The target is an ABM domain-containing protein from the Terrabacteria group.

Target sequence: MSVVKINAITVPEGKGADLEARFVGRDHDVEQQPGFESFQLLRPTAGGSRYFVVSTWVDEDAYQAWRTGQAGARHGGGNPVATGAELLEFETVTL

Starting minibinder sequence: MEEERLEELEERRRRIAEKIMDILLDSEDLRSDSELFFMIDFMYQLIERGGVSKEGIEYIAERLDRSGEFYELIEEYLEVVEEIEEQ

Co-folded model of the target and the binder:
């Protein structure tokens, strides 16, 4: 039902705090999008070195409406399978 | 020999990509969630995919108050990518 989208990114050494500050200081405008559920920035602590930018949406259509409505949002507007390594996409499983 | 040259070019490409990423991370010109997600995708393409589109470059540059250094680094980056593609 809910879908999760994860962008994984390596930042230059010593720039993790700068990335975090950029997200802390953002406009928060996505929170107004229909079907938006949550947003997280995950800092790596062990097992890997990449940050994860995680968004959760009620369904794929809600996510796609946001992505196609963005100026220059070509990375998310193309074929969903074309860049699997760039964007990780999930459906939630009810437990 | 060709393997050594390719490795040198890839290292140079990554180094330039990191300089571009430094500019983007230091700038506060991109502020909306859409702009930040685009920036993240752009940085990913630079470092992990080894190339960026003209449209992506223009999106970023149009939103930077000062884009001269960005364009200079992008040009250098693309020259290295072109050399890699010739290997």
């Amino acid at each position: 039902m809910s879908v999760v989208k994860i962008n994984a990114i390596t930042v230059p050494e010593g720039k993790g705090a700068d990335l975090e500050a950029r997200f802390v200081g953002r406009d928060h405008d996505v929170e107004q999008q229909p079907g938006f559920e949550s947003f997280q920035l995950l800092r790596p602590t062990a097992g890997g070195s990449r940050y994860f930018v995680v968004s959760t949406w009620v369904d794929e259509d809600a996510y796609q409406a946001w992505r196609t409505g963005q100026a220059g949002a070509r990375h998310g507007g193309g074929n969903p399978v074309a860049t699997g390594a760039e964007l990780l996409e999930f459906e939630t499983v009810t437990l | 020999m060709e393997e050594e040259r390719l490795e040198e070019l890839e290292e140079r490409r990554r180094r330039i990509a990191e300089k571009i990423m430094d500019i983007l991370l230091d700038s506060e010109d991109l502020r909306s969630d859409s702009e930040l997600f685009f920036m993240i995708d752009f940085m990913y393409q630079l470092i992990e995919r080894g190339g960026v589109s003209k449209e992506g470059i223009e999106y970023i540059a149009e939103r930077l108050d000062r884009s001269g250094e960005f364009y200079e680094l992008i040009e250098e980056y693309l020259e290295v990518v072109e050399e890699i593609e010739e290997q």

All structures and binding effects described here are computed, and only experiments could confirm them.

## Candidate 1: D41E/I47M

Both mutations lie in the binder's second helix, where Asp41 only grazes target Asn7 and Ile47 has no lasting target contact. The calculation favors the pair, which is carried forward.

Glu41 forms a salt bridge with target Arg67 and rests against Ala85, while Met47 stays unengaged. The longer reach at position 41 is the likelier cause, although neither mutation is tested alone.

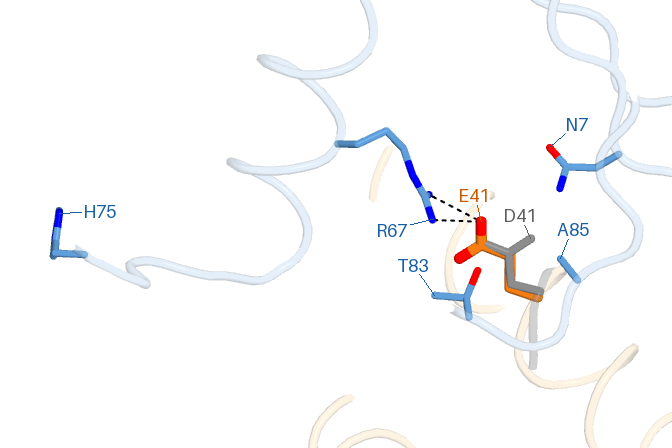
D41E, with the old side chain in gray, the new in orange, and target residues including Asn7, Arg67 and Ala85 in blue. Dashes in these pictures mark polar contacts in a single prediction; a bond that most other predictions lack is treated as absent in the text.

## Candidate 2: S32R/I40K/Y44K/Q45K

Binder Ser32 lies in a loop at the interface's edge. In the second helix, Ile40 touches target Ile9 and Phe23, Tyr44 covers target Gly84 to Glu86, and Gln45 meets target Gly84. The candidate scores far below the best design so far.

No reliable binding pose emerges. Adding so much positive charge, some of it against a hydrophobic patch, plausibly disrupts the interface.

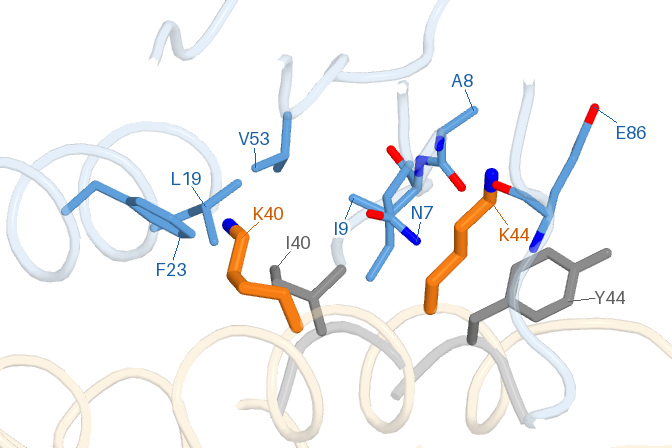
I40K and Y44K laid onto the earlier design's pose, near target Ile9, Phe23 and Glu86.

## Candidate 3: Y44Q

Binder Tyr44 lies against target Gly84, Ala85 and Glu86. With glutamine there, the design is expected to be a stronger binder, and the mutation is kept.

Gln44 hydrogen-bonds to target Asn7 and the backbones of Ala8 and Glu86, while still touching Ala85. An amide both donates and accepts hydrogen bonds, which probably suits these polar groups better than a bulky ring does.

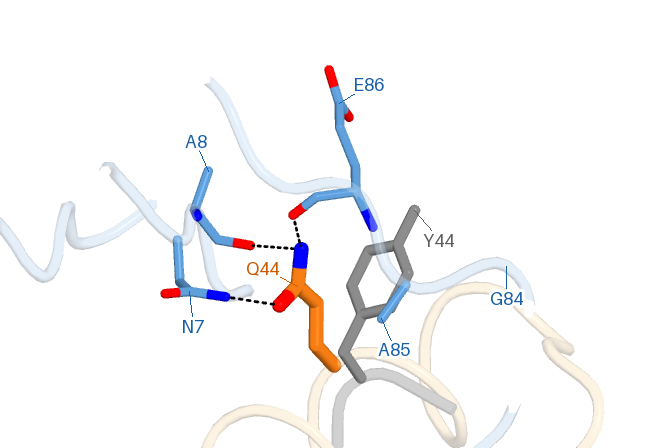
Y44Q beside target Asn7, Ala8, Ala85 and Glu86.

## Candidate 4: S34N/E41D/Q44Y/Q45E

Binder Glu41, paired with target Arg67, and the hydrogen-bonding Gln44 revert to their starting identities. Binder Ser34 and Gln45, bonded respectively to target Trp66 and the Thr83 backbone, also change. The calculation strongly disfavors the combination.

All those polar links disappear, though Asp41 finds target Pro80 and Val81. Undoing Y44Q probably accounts for part of the loss.

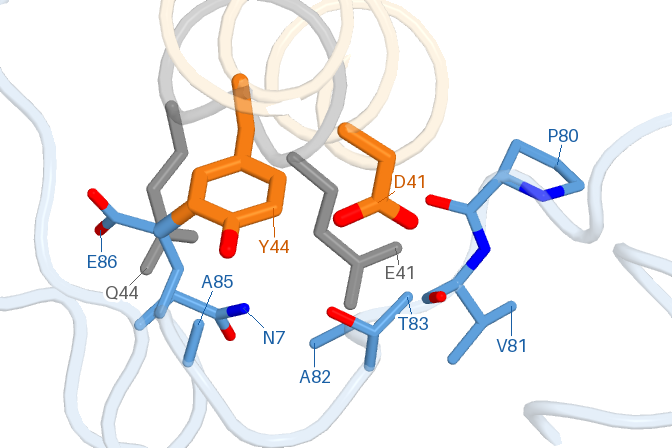
E41D and Q44Y near target Asn7, Pro80, Val81 and Glu86.

## Candidate 5: E18S

Glu18, in the binder's first helix, leans on target Pro12. Serine is predicted to be harmless, but brings no gain and is not kept.

Ser18 still touches Pro12, suggesting that this contact needs neither length nor charge.

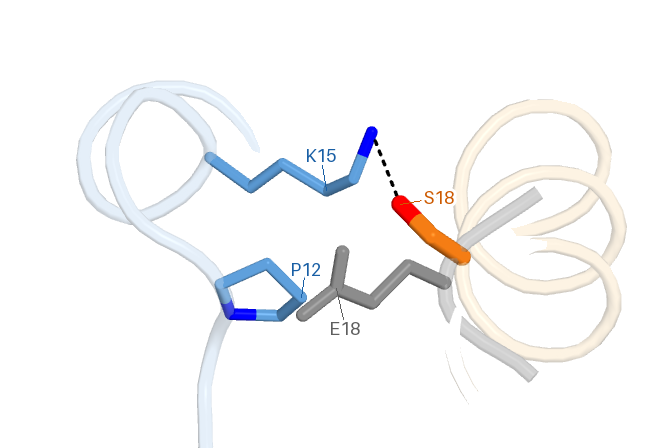
E18S beside target Pro12 and Lys15.

## Candidate 6: R31K/D33S/S53G/Y59F

Binder Arg31 forms a salt bridge with target Asp27. Binder Asp33 forms another with target Arg26 and bonds to the nearby loop backbone. Farther along the binder, Ser53 grazes target Ala82 and Tyr59 touches target Arg74. The candidate scores about level with the best design so far, which stands.

Lys31 retains only a backbone bond to Asp27, Gly53 has no steady partner, and Phe59 meets target His75. Ser33 hydrogen-bonds to target Arg26 and Glu31, which may offset the lost salt bridges.

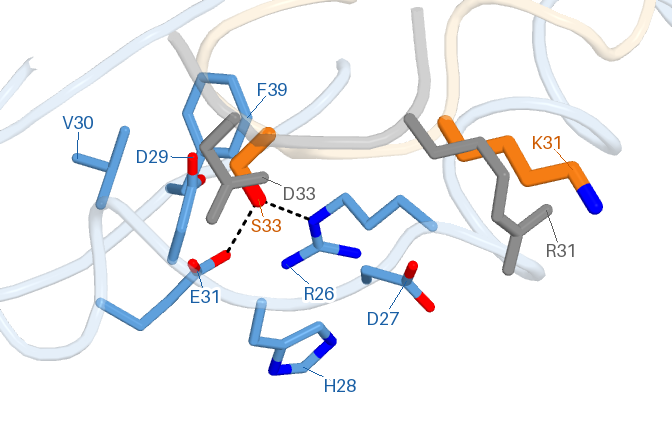
D33S and R31K along the target loop from Arg26 to Glu31.

## Candidate 7: E18D/L30F/S34T/I40K

Binder Glu18 touches target Pro12, the Leu30 backbone bonds to target Arg22, Ser34 bonds to target Trp66, and Ile40 sits against target Ile9 and Phe23. The set is computed to be unfavorable.

Positions 18 and 30 keep their contacts, and Thr34 shifts to target Gln70. Lys40 leaves the hydrophobic pair for target Asn7 and Val53, making it the leading suspect among the four.

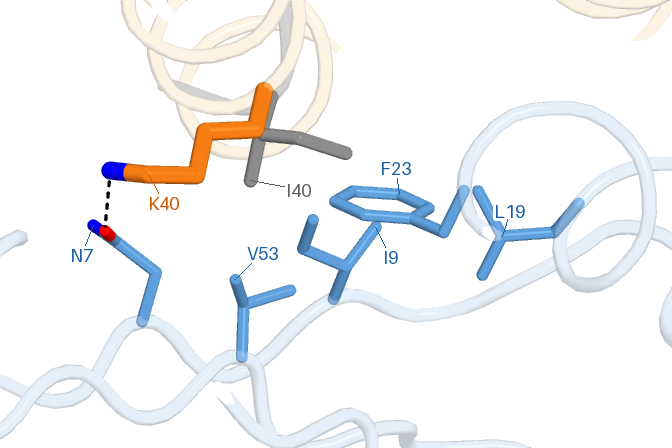
I40K among target Asn7, Ile9, Phe23 and Val53.

## Candidate 8: E18S/Y59F

Binder Glu18 contacts target Pro12, and Tyr59, in the third helix, contacts target Arg74. The pair is computed to be roughly neutral and is not adopted.

Ser18 stays on Pro12, whereas Phe59 has no lasting target contact, so position 59 appears to contribute little.

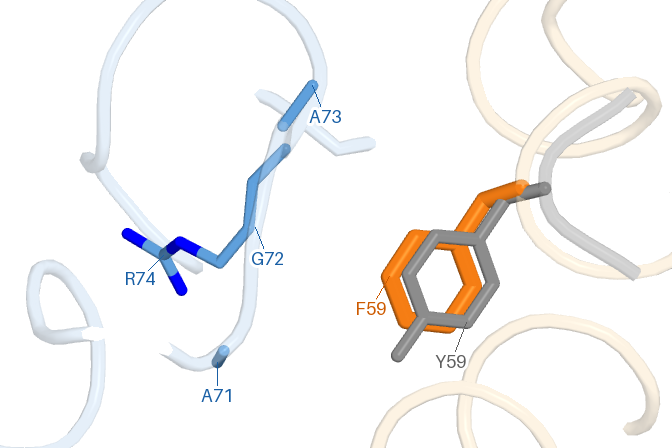
Y59F near target Ala71 to Arg74.

## Candidate 9: D33Q/L36F

Early in the binder's second helix, Asp33 engages the target loop from Arg26 to Val30, and Leu36 nestles against target Arg22, Phe23 and Arg26. This candidate is expected to be a weaker binder.

Gln33 hydrogen-bonds to Arg26 but loses the salt bridge and the bonds to the loop backbone. Phe36 adds target Phe39, while binder Ile40 loses touch with Phe23. Either a looser hold on the loop or crowding by the ring could be responsible.

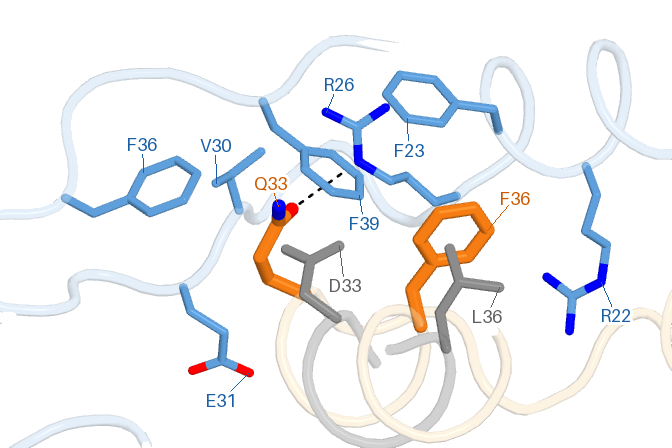
D33Q and L36F near target Phe23, Arg26, Val30 and Phe39.

## Candidate 10: R31K

The binder's loop residue Arg31 pairs with target Asp27 and hydrogen-bonds to the backbone of target Gly25. Lysine scores about the same, so arginine stays.

Only the backbone-to-backbone bond with Asp27 survives. The side-chain links seem dispensable, perhaps because water competes for them.

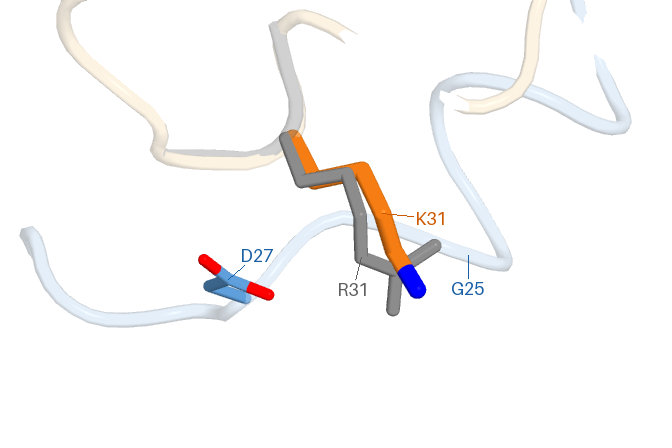
R31K beside target Gly25 and Asp27.

## Candidate 11: S34Y/E41K

Binder Ser34 bonds to target Trp66, and Glu41 pairs with target Arg67. Together the mutations are predicted to be harmless, and the best design so far is unchanged.

Tyr34 spreads over target Trp66, Arg67, Gln70 and Ala71, while Lys41 turns to target Thr83. The new packing may compensate for the salt bridge, or the bridge may be worth little.

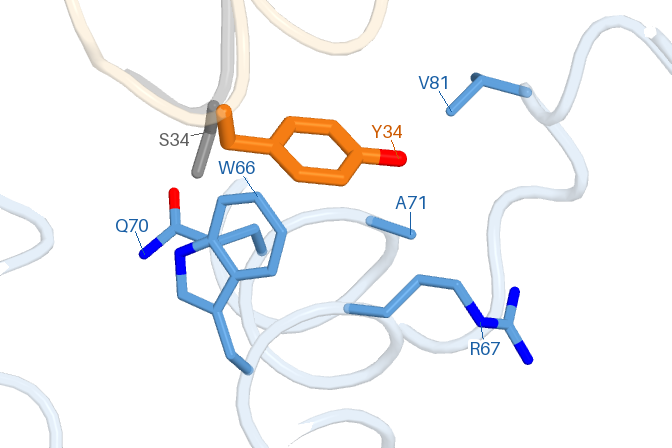
S34Y with target Trp66, Arg67, Gln70 and Ala71.

## Candidate 12: R31K/D33E/F38L/Q44I

Binder Arg31 and Asp33 hold the target loop around Asp27, Phe38 touches target Pro80, and Gln44 bonds to target Asn7, Ala8 and Glu86. The candidate scores below the best design so far.

Lys31 keeps its backbone bond, Glu33 preserves the salt bridge to target Arg26, and Leu38 meets target Gln70 and Val81. Ile44 lies against the target strand from Asn7 to Ile9, but its side chain cannot hydrogen-bond. That is a plausible cost, though it is not isolated here.

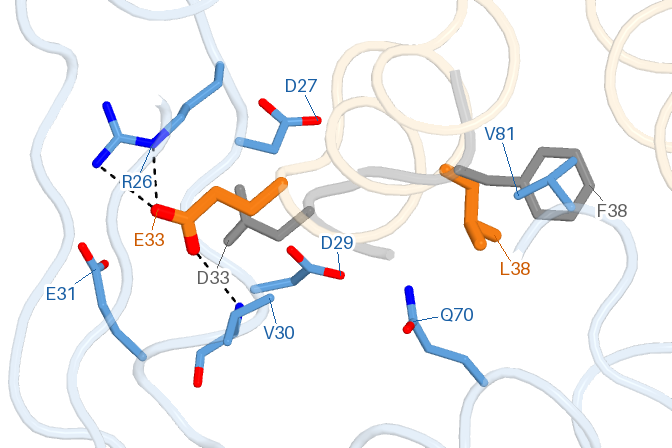
D33E and F38L near target Arg26, Val30, Gln70 and Val81.

## Candidate 13: R31K/F37M/Q45M/G68E

Binder Phe37 sits among target Phe39, Val53 and Trp66, and Gln45 runs along target Thr83 to Ala85. Binder Arg31 pairs with target Asp27, while Gly68, in the fourth helix, has no steady target contact. The calculation favors this candidate, and all four mutations are carried forward.

Met37 keeps the ring's partners and adds target Asn7, possibly because a flexible chain fits the site more closely. Met45 covers target Gly84 and Ala85, Lys31 keeps its backbone bond, and Glu68 remains unengaged. Since R31K alone is neutral, the methionines are likely contributors, but glutamate could also stabilize the helix relative to glycine.

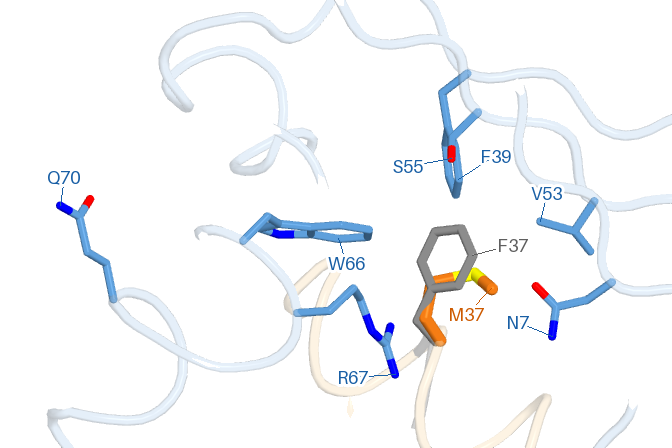
F37M among target Asn7, Phe39, Val53 and Trp66.

## Candidate 14: E41Q

Binder Glu41 pairs with target Arg67 and touches Ala85. Its uncharged counterpart is computed to make little difference and is not retained.

Gln41 gives up the salt bridge but stays on Ala85. Together with the aspartate and lysine variants, this suggests that length matters more here than charge.

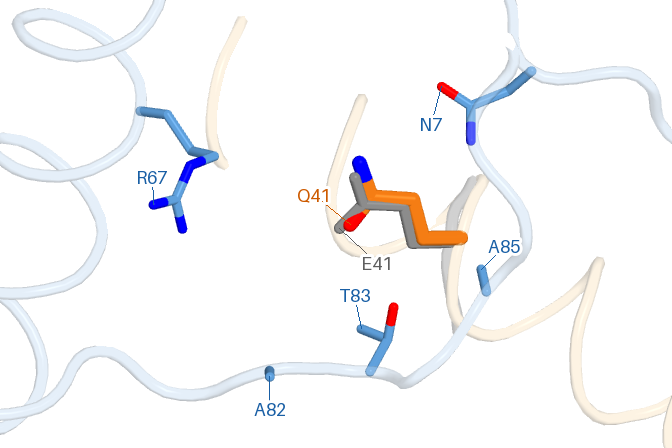
E41Q near target Arg67 and Ala85.

## Candidate 15: E18L/L24Y

In the binder's first helix, Glu18 touches target Pro12 and the Leu24 backbone bonds to target Arg22. The pair is predicted to be very harmful.

Both contacts persist, and Tyr24 now also leans on Arg22. Elsewhere, binder Met39 and Met43 lose target Arg22 and Ile9, respectively. The larger ring may disturb the packing of the helices, but the contacts do not explain so large a drop.

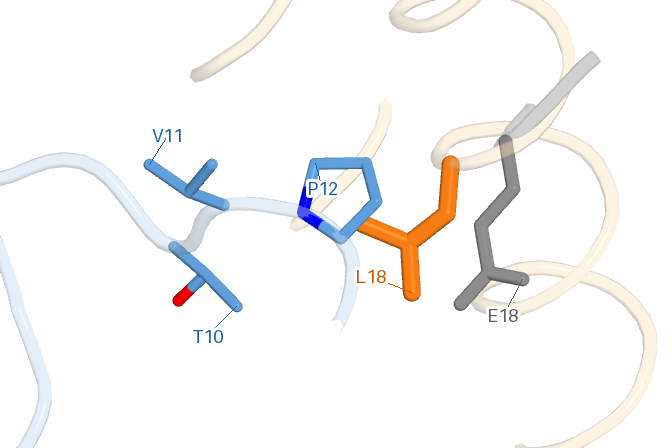
E18L beside target Thr10, Val11 and Pro12.

## Candidate 16: I40L

Binder Ile40 rests on target Ile9 and Phe23. Its isomer leucine is disfavored by the calculation.

Leu40 keeps Phe23 but trades Ile9 for target Leu19. Binder Met43 also leaves Ile9, and Gln44 loses its bonds to target Asn7 and Glu86. Moving the side chain's branch point apparently unsettles its neighbors, so shape seems to count as well as hydrophobicity.

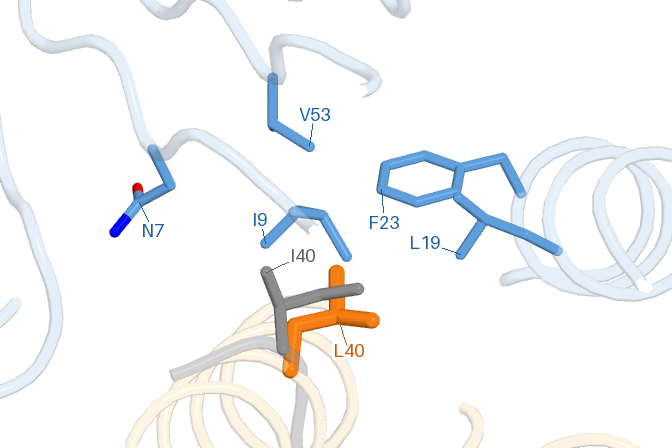
I40L among target Asn7, Ile9, Leu19 and Phe23.

## What the predictions favor

Candidate 13 is the best overall. It carries R31K/F37M/D41E/Y44Q/Q45M/I47M/G68E and scores far above the starting design, with a confidently predicted interface.

Final sequence: MEEERLEELEERRRRIAEKIMDILLDSEDLKSDSELMFMIEFMQMLMERGGVSKEGIEYIAERLDRSEEFYELIEEYLEVVEEIEEQ

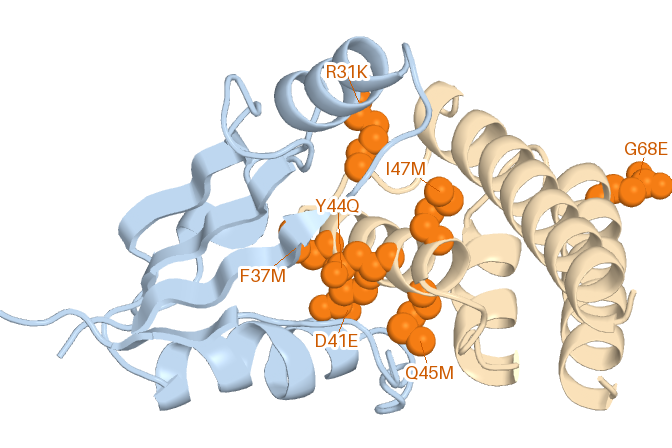
The final complex, with the target in pale blue, the binder in pale orange, and side chains that differ from the start as orange spheres.

The binder's second helix carries most of the modelled interface. The predictions favor isoleucine at position 40, against target Ile9 and Phe23, and glutamine at 44, bonding to target Asn7 and nearby backbone. Leu36, Met37 and Met45 supply the binder's surrounding nonpolar packing, though their individual effects are untested. Position 41 appears to want more reach than aspartate offers, without needing a charge.

At binder position 33, a short polar side chain, aspartate or serine, appears to suit the target's Arg26 loop. The binder's preceding loop holds target Arg22 and Asp27 largely through backbone bonds, and modest substitutions at binder positions 18, 31 and 59 are tolerated.

The predictions argue against leucine at 40 and tyrosine at 44. Judging from combinations only, they also discourage lysine at 40, lysine or isoleucine at 44, and larger aromatic residues in place of binder Leu24 or Leu36.